Researcher: The surface this antibody Fv covers is mostly helical, with an adjoining loop and a little strand. It belongs to the Rpo operon protein from Haloarculaceae.

Target: MEYEAVLDFAYDDSDSAALIEGSVAQEIAEIEGDRTRARLDRDGDTLSITIAAADPVALRAGMTTWTTLVEVAERAGGV

Starting antibody: VH: QVQLVQSGAEVKKPGASVKVSCKAFGYLFLVAPIHWVRQAPGQGLEWVGWIHPISGDTNYAQKFQGRVTMTRDTSISTAYMELSRLRSDDTAVYYCARQQLHDEALGIWGQGTMVTVSS VL: DIQMTQSPSSVSASVGDRVTIACRASESIDKYLNWYQQRPGKAPQLLIYAADSLESGVPSRFSGSGSGTDFTLTINSLQPEDFATYYCQQNYDTSWTFGGGTKLEIK

Computed backbone of the complex, before any changes:
């Protein structure tokens, strides 16, 4: 895919980052499609979401969607 | 399988307010904006605005700024649009629609709510 | 606001015809252009998103093209169920706008 963005979310500790990672990982299958893919990586206290997209429309949509999913998870988890 | 079900038809007098509801059936209510689009009889589609369910953030077309208020109740997966200071040219079918996650287009539409404003 | 101009406002055609509907934006909207079909008395339905991507379940006789300011919806081999009003809509800007619509009538 021709377009890519990386979203980084930093937390106070690795337990918080792992909680958010686990919550948003459940949504990958519902969000991915032919025009967008996502990969989650965690390095200690930082969750990274790499979004690959076929075009700028799909990239903007993916960045907004994954940012929102992380917000949902943070509110649900008290992070 | 997402479905949007709207409240029933309303008849109002000029100067009154109307509040239309839009109940979502589906697990992704929180993650995508709900838009409101109206259509006066025999006319085209007109975008009113959107509300983002998780944050409550709104964005209104300039024409409706100051007269429209969009809210939601996340516990019952329901979005609302309230239009105040109604006038006869607010007579229209009001649709809610859900923004798609992959492309931001409006893929799921409610059945529409007829709002009639007459003296 | 970005103004969306559709042409023609109406078109008469026969089953089997090829029909082309134009949509022009008042400024560049890249590929942030969607097409909707509305049958009489029904809610709109999404046909095309991102200018040229076909929505799931939409027949392949529908296609979209364009980028920037000039966009086209094409219906190849018109069917009876295609007689409806078609709207373009931009979602490039934070304030969304629809075109005025094109009514496709049976000849």
């Amino acid at each position: 895919m021709e377009y890519e963005a990386v979203l980084d979310f930093a937390y106070d500790d690795s337990d918080s980052a792992a909680l958010i990672e686990g919550s948003v990982a459940q949504e990958i299958a519902e969000i991915e499609g032919d025009r967008t893919r996502a990969r989650l990586d965690r390095d200690g206290d930082t969750l990274s979401i790499t979004i690959a997209a076929a075009d700028p429309v799909a990239l903007r949509a993916g960045m907004t969607t994954w940012t929102t999913l992380v917000e949902v998870a943070e509110r649900a988890g008290g992070v | 399988q997402v479905q949007l079900v709207q409240s029933g038809a309303e008849v109002k007098k000029p100067g009154a307010s109307v509040k239309v509801s839009c109940k979502a059936f589906g697990y992704l209510f929180l993650v995508a904006p709900i838009h409101w689009v109206r259509q006066a009889p025999g006319q085209g589609l007109e975008w009113v605005g959107w509300i983002h369910p998780i944050s409550g953030d709104t964005n209104y077309a300039q024409k409706f700024q100051g007269r429209v208020t969009m809210t939601r109740d996340t516990s019952i997966s329901t979005a609302y649009m309230e239009l105040s200071r109604l006038r006869s040219d607010d007579t229209a079918v009001y649709y809610c629609a859900r923004q798609q996650l992959h492309d931001e287009a409006l893929g799921i539409w409610g059945q529409g709510t007829m709002v009639t404003v007459s003296s | 606001d970005i103004q969306m101009t559709q042409s023609p406002s109406s078109v008469s055609a026969s089953v089997g015809d090829r029909v082309t509907i134009a949509c022009r934006a008042s400024e560049s909207i890249d590929k942030y252009l969607n097409w909707y079909q509305q049958r009489p008395g029904k809610a709109p339905q999404l046909l095309i998103y991102a200018a040229d991507s076909l929505e799931s379940g939409v027949p392949s006789r529908f296609s979209g093209s364009g980028s920037g300011t000039d966009f086209t919806l094409t219906i190849n081999s018109l069917q009876p169920e295609d007689f409806a009003t078609y709207y373009c809509q931009q979602n490039y800007d934070t304030s969304w706008t629809f075109g005025g619509g094109t009514k496709l009538e049976i000849k």

Modeller: Every structure here is computed, so each effect on binding is a prediction rather than a measurement. Numbering runs sequentially along each chain.

Researcher: Light-chain Y32 rests against target V57 and R60 and hydrogen-bonds to the P56 backbone. Gain, loss or no change from Y32->R?

Modeller: A large predicted loss. No reliable pose emerges, but replacing an aromatic ring with a positive charge beside target R60 is plausibly unfavorable.

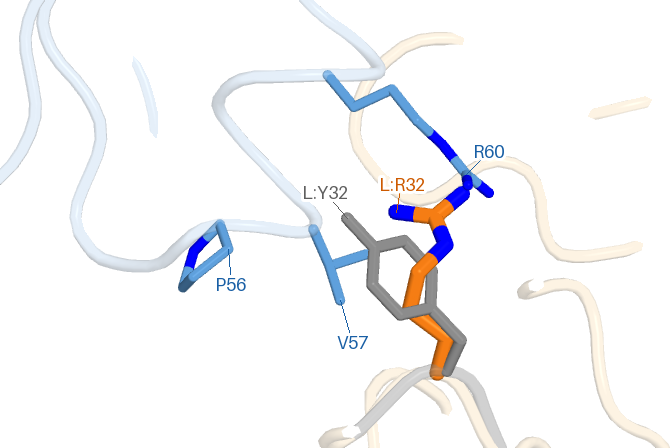
Light-chain Y32->R overlaid on the earlier pose, with the old side chain gray, the new one orange, and target P56, V57 and R60 blue. Throughout, dashed lines are the polar contacts of just the one model drawn; the text goes by what most predictions agree on, which may be fewer bonds.

Researcher: Heavy-chain I54 touches target V72 and R75, with a backbone hydrogen bond to R75. Does I54->V increase binding, decrease it or leave it unchanged?

Modeller: Predicted binding increases, and the mutation is kept. Valine lies against target E71 and V72, suggesting that a shorter branched side chain fits this helix better.

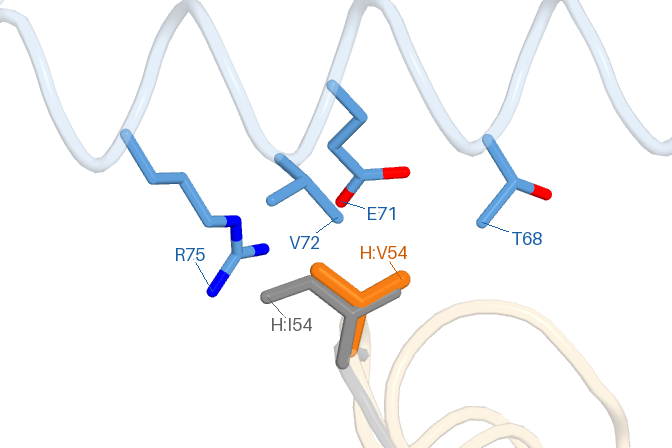
Heavy-chain I54->V with target T68, E71, V72 and R75.

Researcher: Heavy-chain D103 only grazes target R35, V57 and A61. Suppose I claim D103->L beats the best design so far. Do you agree?

Modeller: No, it is predicted to bind far worse. Leucine grazes only A61. Heavy-chain Y27 and L28 gain contacts, but heavy-chain H102 loses its hydrogen bonds to target I31 and R35, and light-chain A50 leaves target V57. Aspartate may help position its loop.

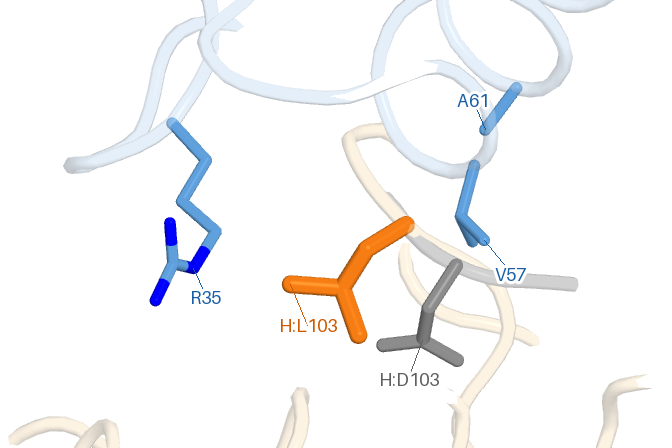
Heavy-chain D103->L with target R35, V57 and A61.

Researcher: Heavy-chain E104 forms a salt bridge with target R60 and touches A61. Light-chain Y32 meets target P56, V57 and R60, and framework Y49 meets target R35. Gain, loss or no change from heavy-chain E104->D / light-chain Y32->V / light-chain Y49->F?

Modeller: A large computed loss. The antibody cannot be placed with confidence, and no single mutation can be blamed.

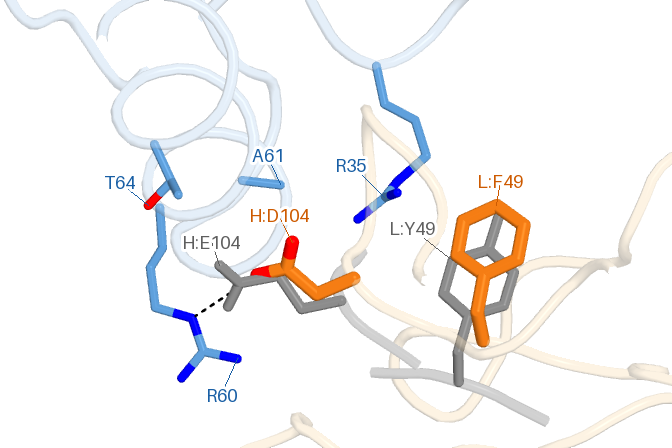
Heavy-chain E104->D / light-chain Y49->F with target R35, R60, A61 and T64.

Researcher: Heavy-chain H102 touches target I31 and hydrogen-bonds to its backbone, while its own backbone bonds to target R35. How would you classify H102->N?

Modeller: Predicted binding increases greatly, so it is carried forward. Asparagine keeps both bonds, and heavy-chain L101 now reaches target I31. The smaller polar side chain probably lets the loop settle more snugly.

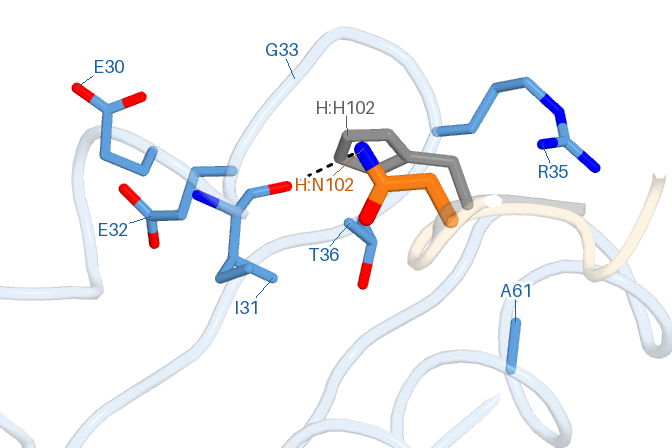
Heavy-chain H102->N with nearby target residues including I31, R35, T36 and A61.

Researcher: Heavy-chain Q99 has no lasting target contact. Claim: Q99->R makes a better binder. Agree or disagree?

Modeller: Disagree; modelled binding is far worse, with no dependable pose to explain why. A long, charged side chain might disturb the base of CDR-H3.

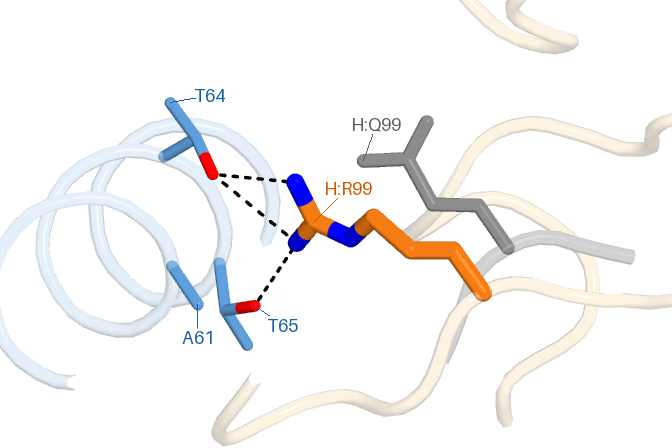
Heavy-chain Q99->R with target A61, T64 and T65.

Researcher: Light-chain N91 hydrogen-bonds to target R60 through its backbone. Gain, loss or no change from N91->T?

Modeller: A large predicted loss. That bond survives, and heavy-chain D103 gains a salt bridge with target R35. However, heavy-chain L30 and E104 lose their packing against target V72 and A61 respectively, and heavy-chain N102 loses its R35 bond. Branching near the backbone may shift how the antibody sits.

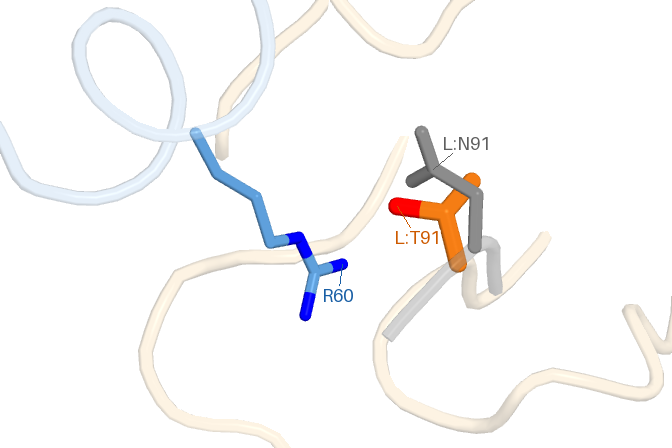
Light-chain N91->T with target R60.

Researcher: Heavy-chain N102 hydrogen-bonds with target I31 and R35. Is binding increased, decreased or unchanged by N102->A?

Modeller: Sharply decreased, in the prediction. Alanine merely brushes target R35, V57, A58 and A61, and heavy-chain L101 loses target I31. Both bonds disappear, suggesting that the polar side chain holds this loop in place.

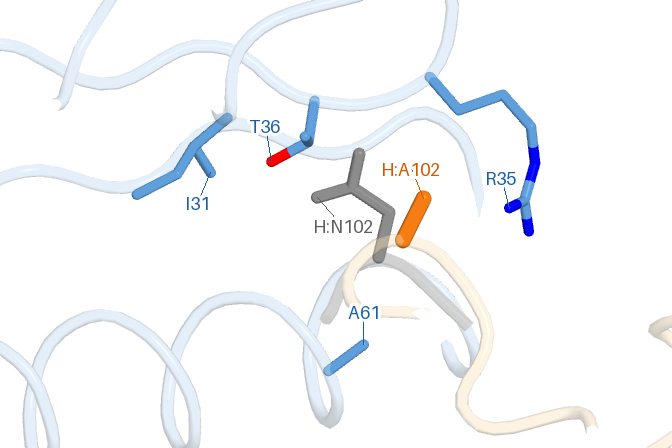
Heavy-chain N102->A with target I31, R35, T36 and A61.

Researcher: Heavy-chain H52 touches and hydrogen-bonds to target T68. Light-chain Y32 bonds to target P56 and touches V57 and R60, while light-chain S53 skims target R35. Would you agree that heavy-chain H52->K / light-chain Y32->F / light-chain S53->N binds better?

Modeller: Yes, it is predicted to, and all three are kept. K52 has no stable contact, N53 still skims R35, and F32 lies against P56, V57 and R60. Heavy-chain E104 gains packing against target R60, while heavy-chain L101 loses target I31. The ring seems sufficient without its hydroxyl, but the credit cannot be divided.

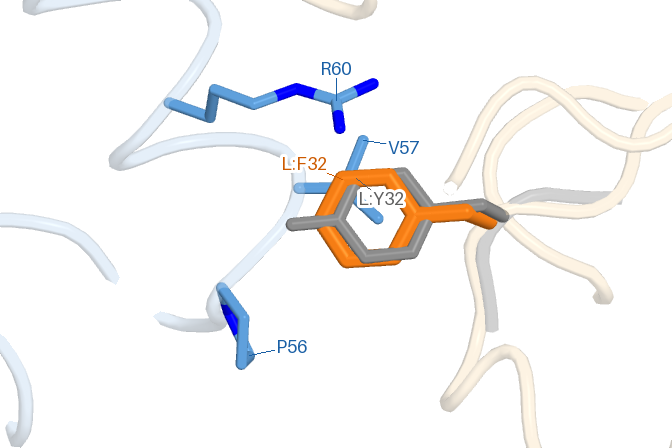
Light-chain Y32->F with target P56, V57 and R60.

Researcher: Heavy-chain V31 touches target L69, heavy-chain D103 grazes target R35, V57 and A61, and light-chain N91 bonds to target R60. Gain, loss or no change from heavy-chain V31->I / heavy-chain D103->S / light-chain N91->V?

Modeller: A predicted loss. The L69 contact and R60 bond persist, and serine still grazes R35 and A61, so the contacts offer little explanation.

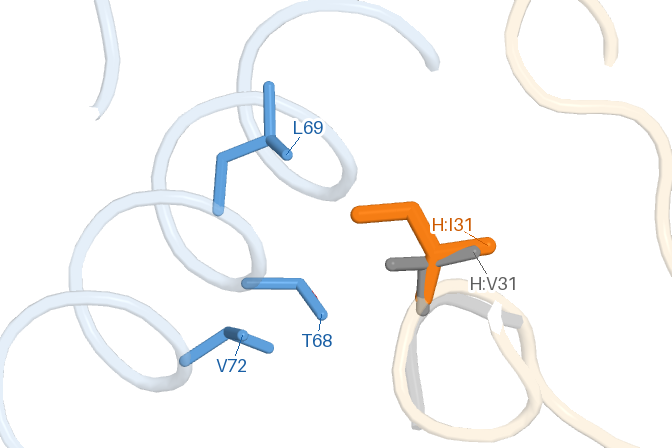
Heavy-chain V31->I with target T68, L69 and V72.

Researcher: Light-chain K31 just brushes target V57. With the other two starting from the same contacts as before, how would you classify heavy-chain D103->S / light-chain K31->G / light-chain N91->V?

Modeller: Computed binding decreases. The mutated positions keep similar contacts, and light-chain N53 settles against target R35. Suspicion falls on the two mutations shared with the previous design, though neither is isolated.

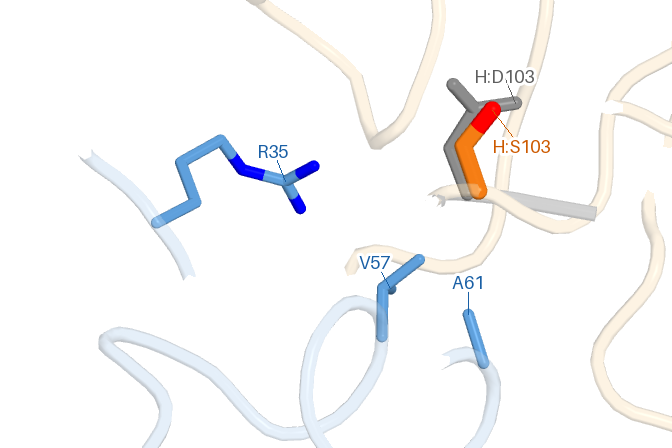
Heavy-chain D103->S with target R35, V57 and A61.

Researcher: In the best design so far, heavy-chain V54 touches target E71 and V72 and bonds to R75. Heavy-chain N102 bonds to target R35, and light-chain F32 covers target P56, V57 and R60. Claim: heavy-chain V54->I / heavy-chain N102->G / light-chain F32->Y improves on it. Agree?

Modeller: Disagree; it is expected to bind worse. I54 adds packing against R75 and Y32 regains its P56 bond, but G102 loses the R35 bond and heavy-chain E104 loses its packing against R60. Glycine may loosen the loop, though the two reversions could also contribute.

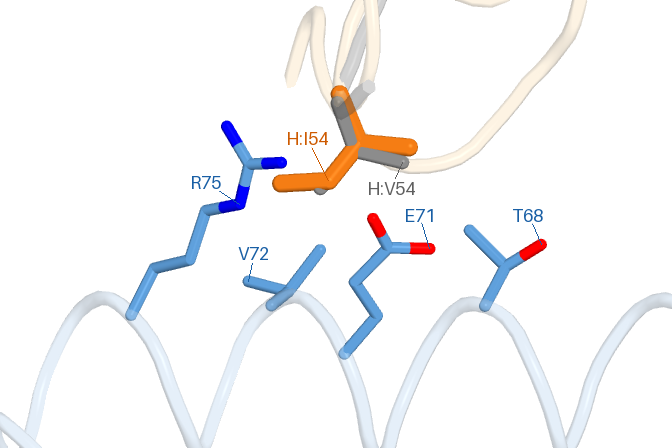
Heavy-chain V54->I with target T68, E71, V72 and R75.

Researcher: The backbone of light-chain Y92 bonds to target R60. Gain, loss or no change from Y92->W?

Modeller: Essentially no predicted change, so tyrosine stays. Heavy-chain E104 loses its packing against R60, but tryptophan keeps the backbone bond, which probably works with either aromatic side chain.

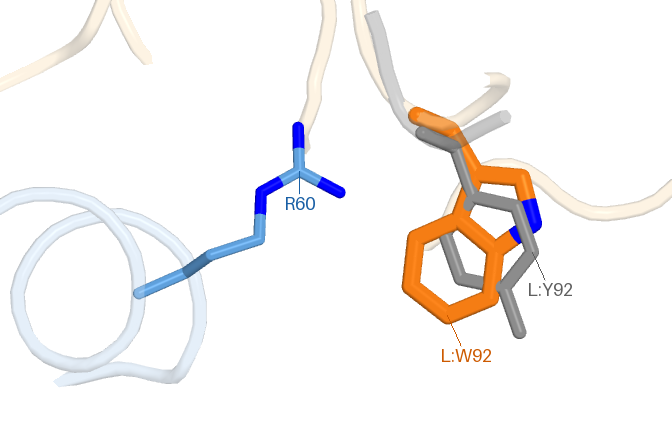
Light-chain Y92->W with target R60.

Researcher: Heavy-chain E104 touches target R60 and A61, forms the R60 salt bridge and hydrogen-bonds to T64. Does E104->Y raise binding, lower it or leave it unchanged?

Modeller: It lowers modelled binding. Tyrosine touches all three and keeps the T64 bond, but cannot form the salt bridge. The missing negative charge is the likely cost.

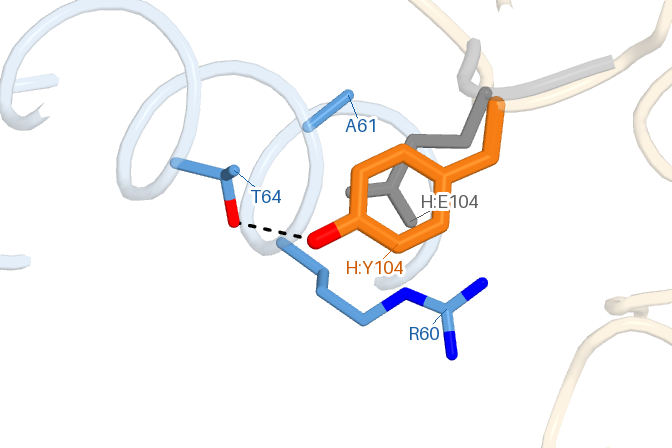
Heavy-chain E104->Y with target R60, A61 and T64.

Researcher: Heavy-chain V54 sits against target E71 and V72, its backbone bonded to R75. Claim: V54->N binds better. Agree or disagree?

Modeller: Disagree; the prediction is about equal, and valine stays. Asparagine keeps the V72 contact and R75 bond, although heavy-chain E104 loses its packing against target R60. Compact size may matter more here than hydrophobicity.

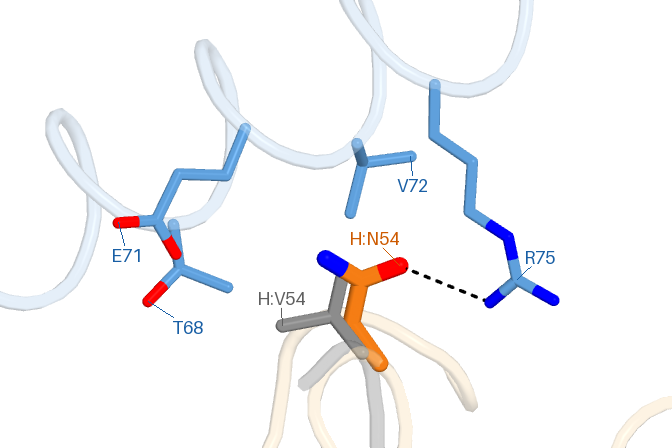
Heavy-chain V54->N with target T68, E71, V72 and R75.

Researcher: Heavy-chain S55 scarcely reaches target E71 and R75. Is binding increased, decreased or unchanged by S55->N?

Modeller: Predicted binding is about unchanged, so serine remains. Asparagine touches and hydrogen-bonds to E71, but that may only repay the cost of displacing water.

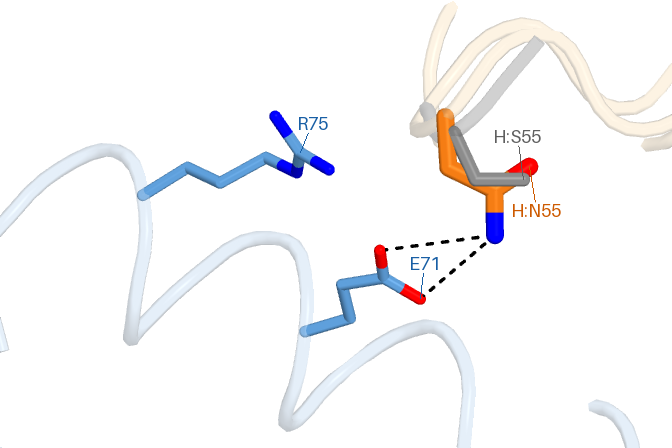
Heavy-chain S55->N with target E71 and R75.

Researcher: Which design comes out best overall?

Modeller: The one carrying heavy-chain H52->K / I54->V / H102->N and light-chain Y32->F / S53->N. It is predicted to bind far better than the start, with a confidently modelled interface.

Its sequence: VH: QVQLVQSGAEVKKPGASVKVSCKAFGYLFLVAPIHWVRQAPGQGLEWVGWIKPVSGDTNYAQKFQGRVTMTRDTSISTAYMELSRLRSDDTAVYYCARQQLNDEALGIWGQGTMVTVSS VL: DIQMTQSPSSVSASVGDRVTIACRASESIDKFLNWYQQRPGKAPQLLIYAADNLESGVPSRFSGSGSGTDFTLTINSLQPEDFATYYCQQNYDTSWTFGGGTKLEIK

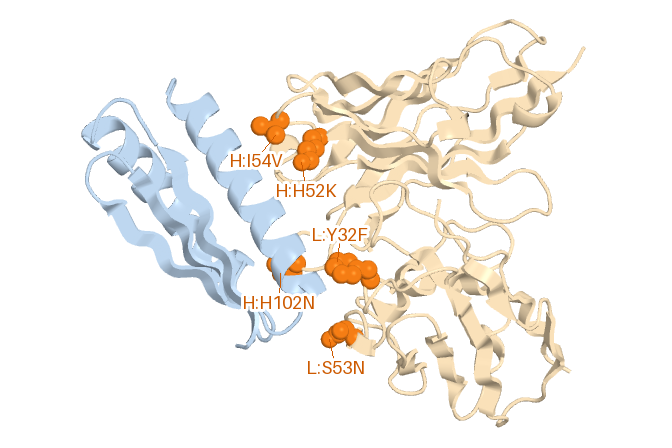
The whole final complex, with the target pale blue, the antibody pale orange and the mutated side chains as orange spheres.

Researcher: What does this target want from a binder?

Modeller: The predictions favor surrounding target R60 with a glutamate at heavy-chain 104, an aromatic ring at light-chain 32, and backbone hydrogen bonds from light-chain N91 and Y92. Near target I31 and R35, they favor a compact polar residue at heavy-chain 102, with asparagine ahead of histidine and alanine.

Along the helices, they favor aliphatic packing: heavy-chain L30, V31 and L101 against target V72, L69 and T65 respectively, and light-chain A50 against target V57. Heavy-chain 54 suits a compact valine or asparagine.

They disfavor arginine at light-chain 32 or heavy-chain 99, tyrosine at heavy-chain 104, leucine at heavy-chain 103 and threonine at light-chain 91. Even side chains with little target contact appear to support the interface, and an extra hydrogen bond need not improve predicted binding.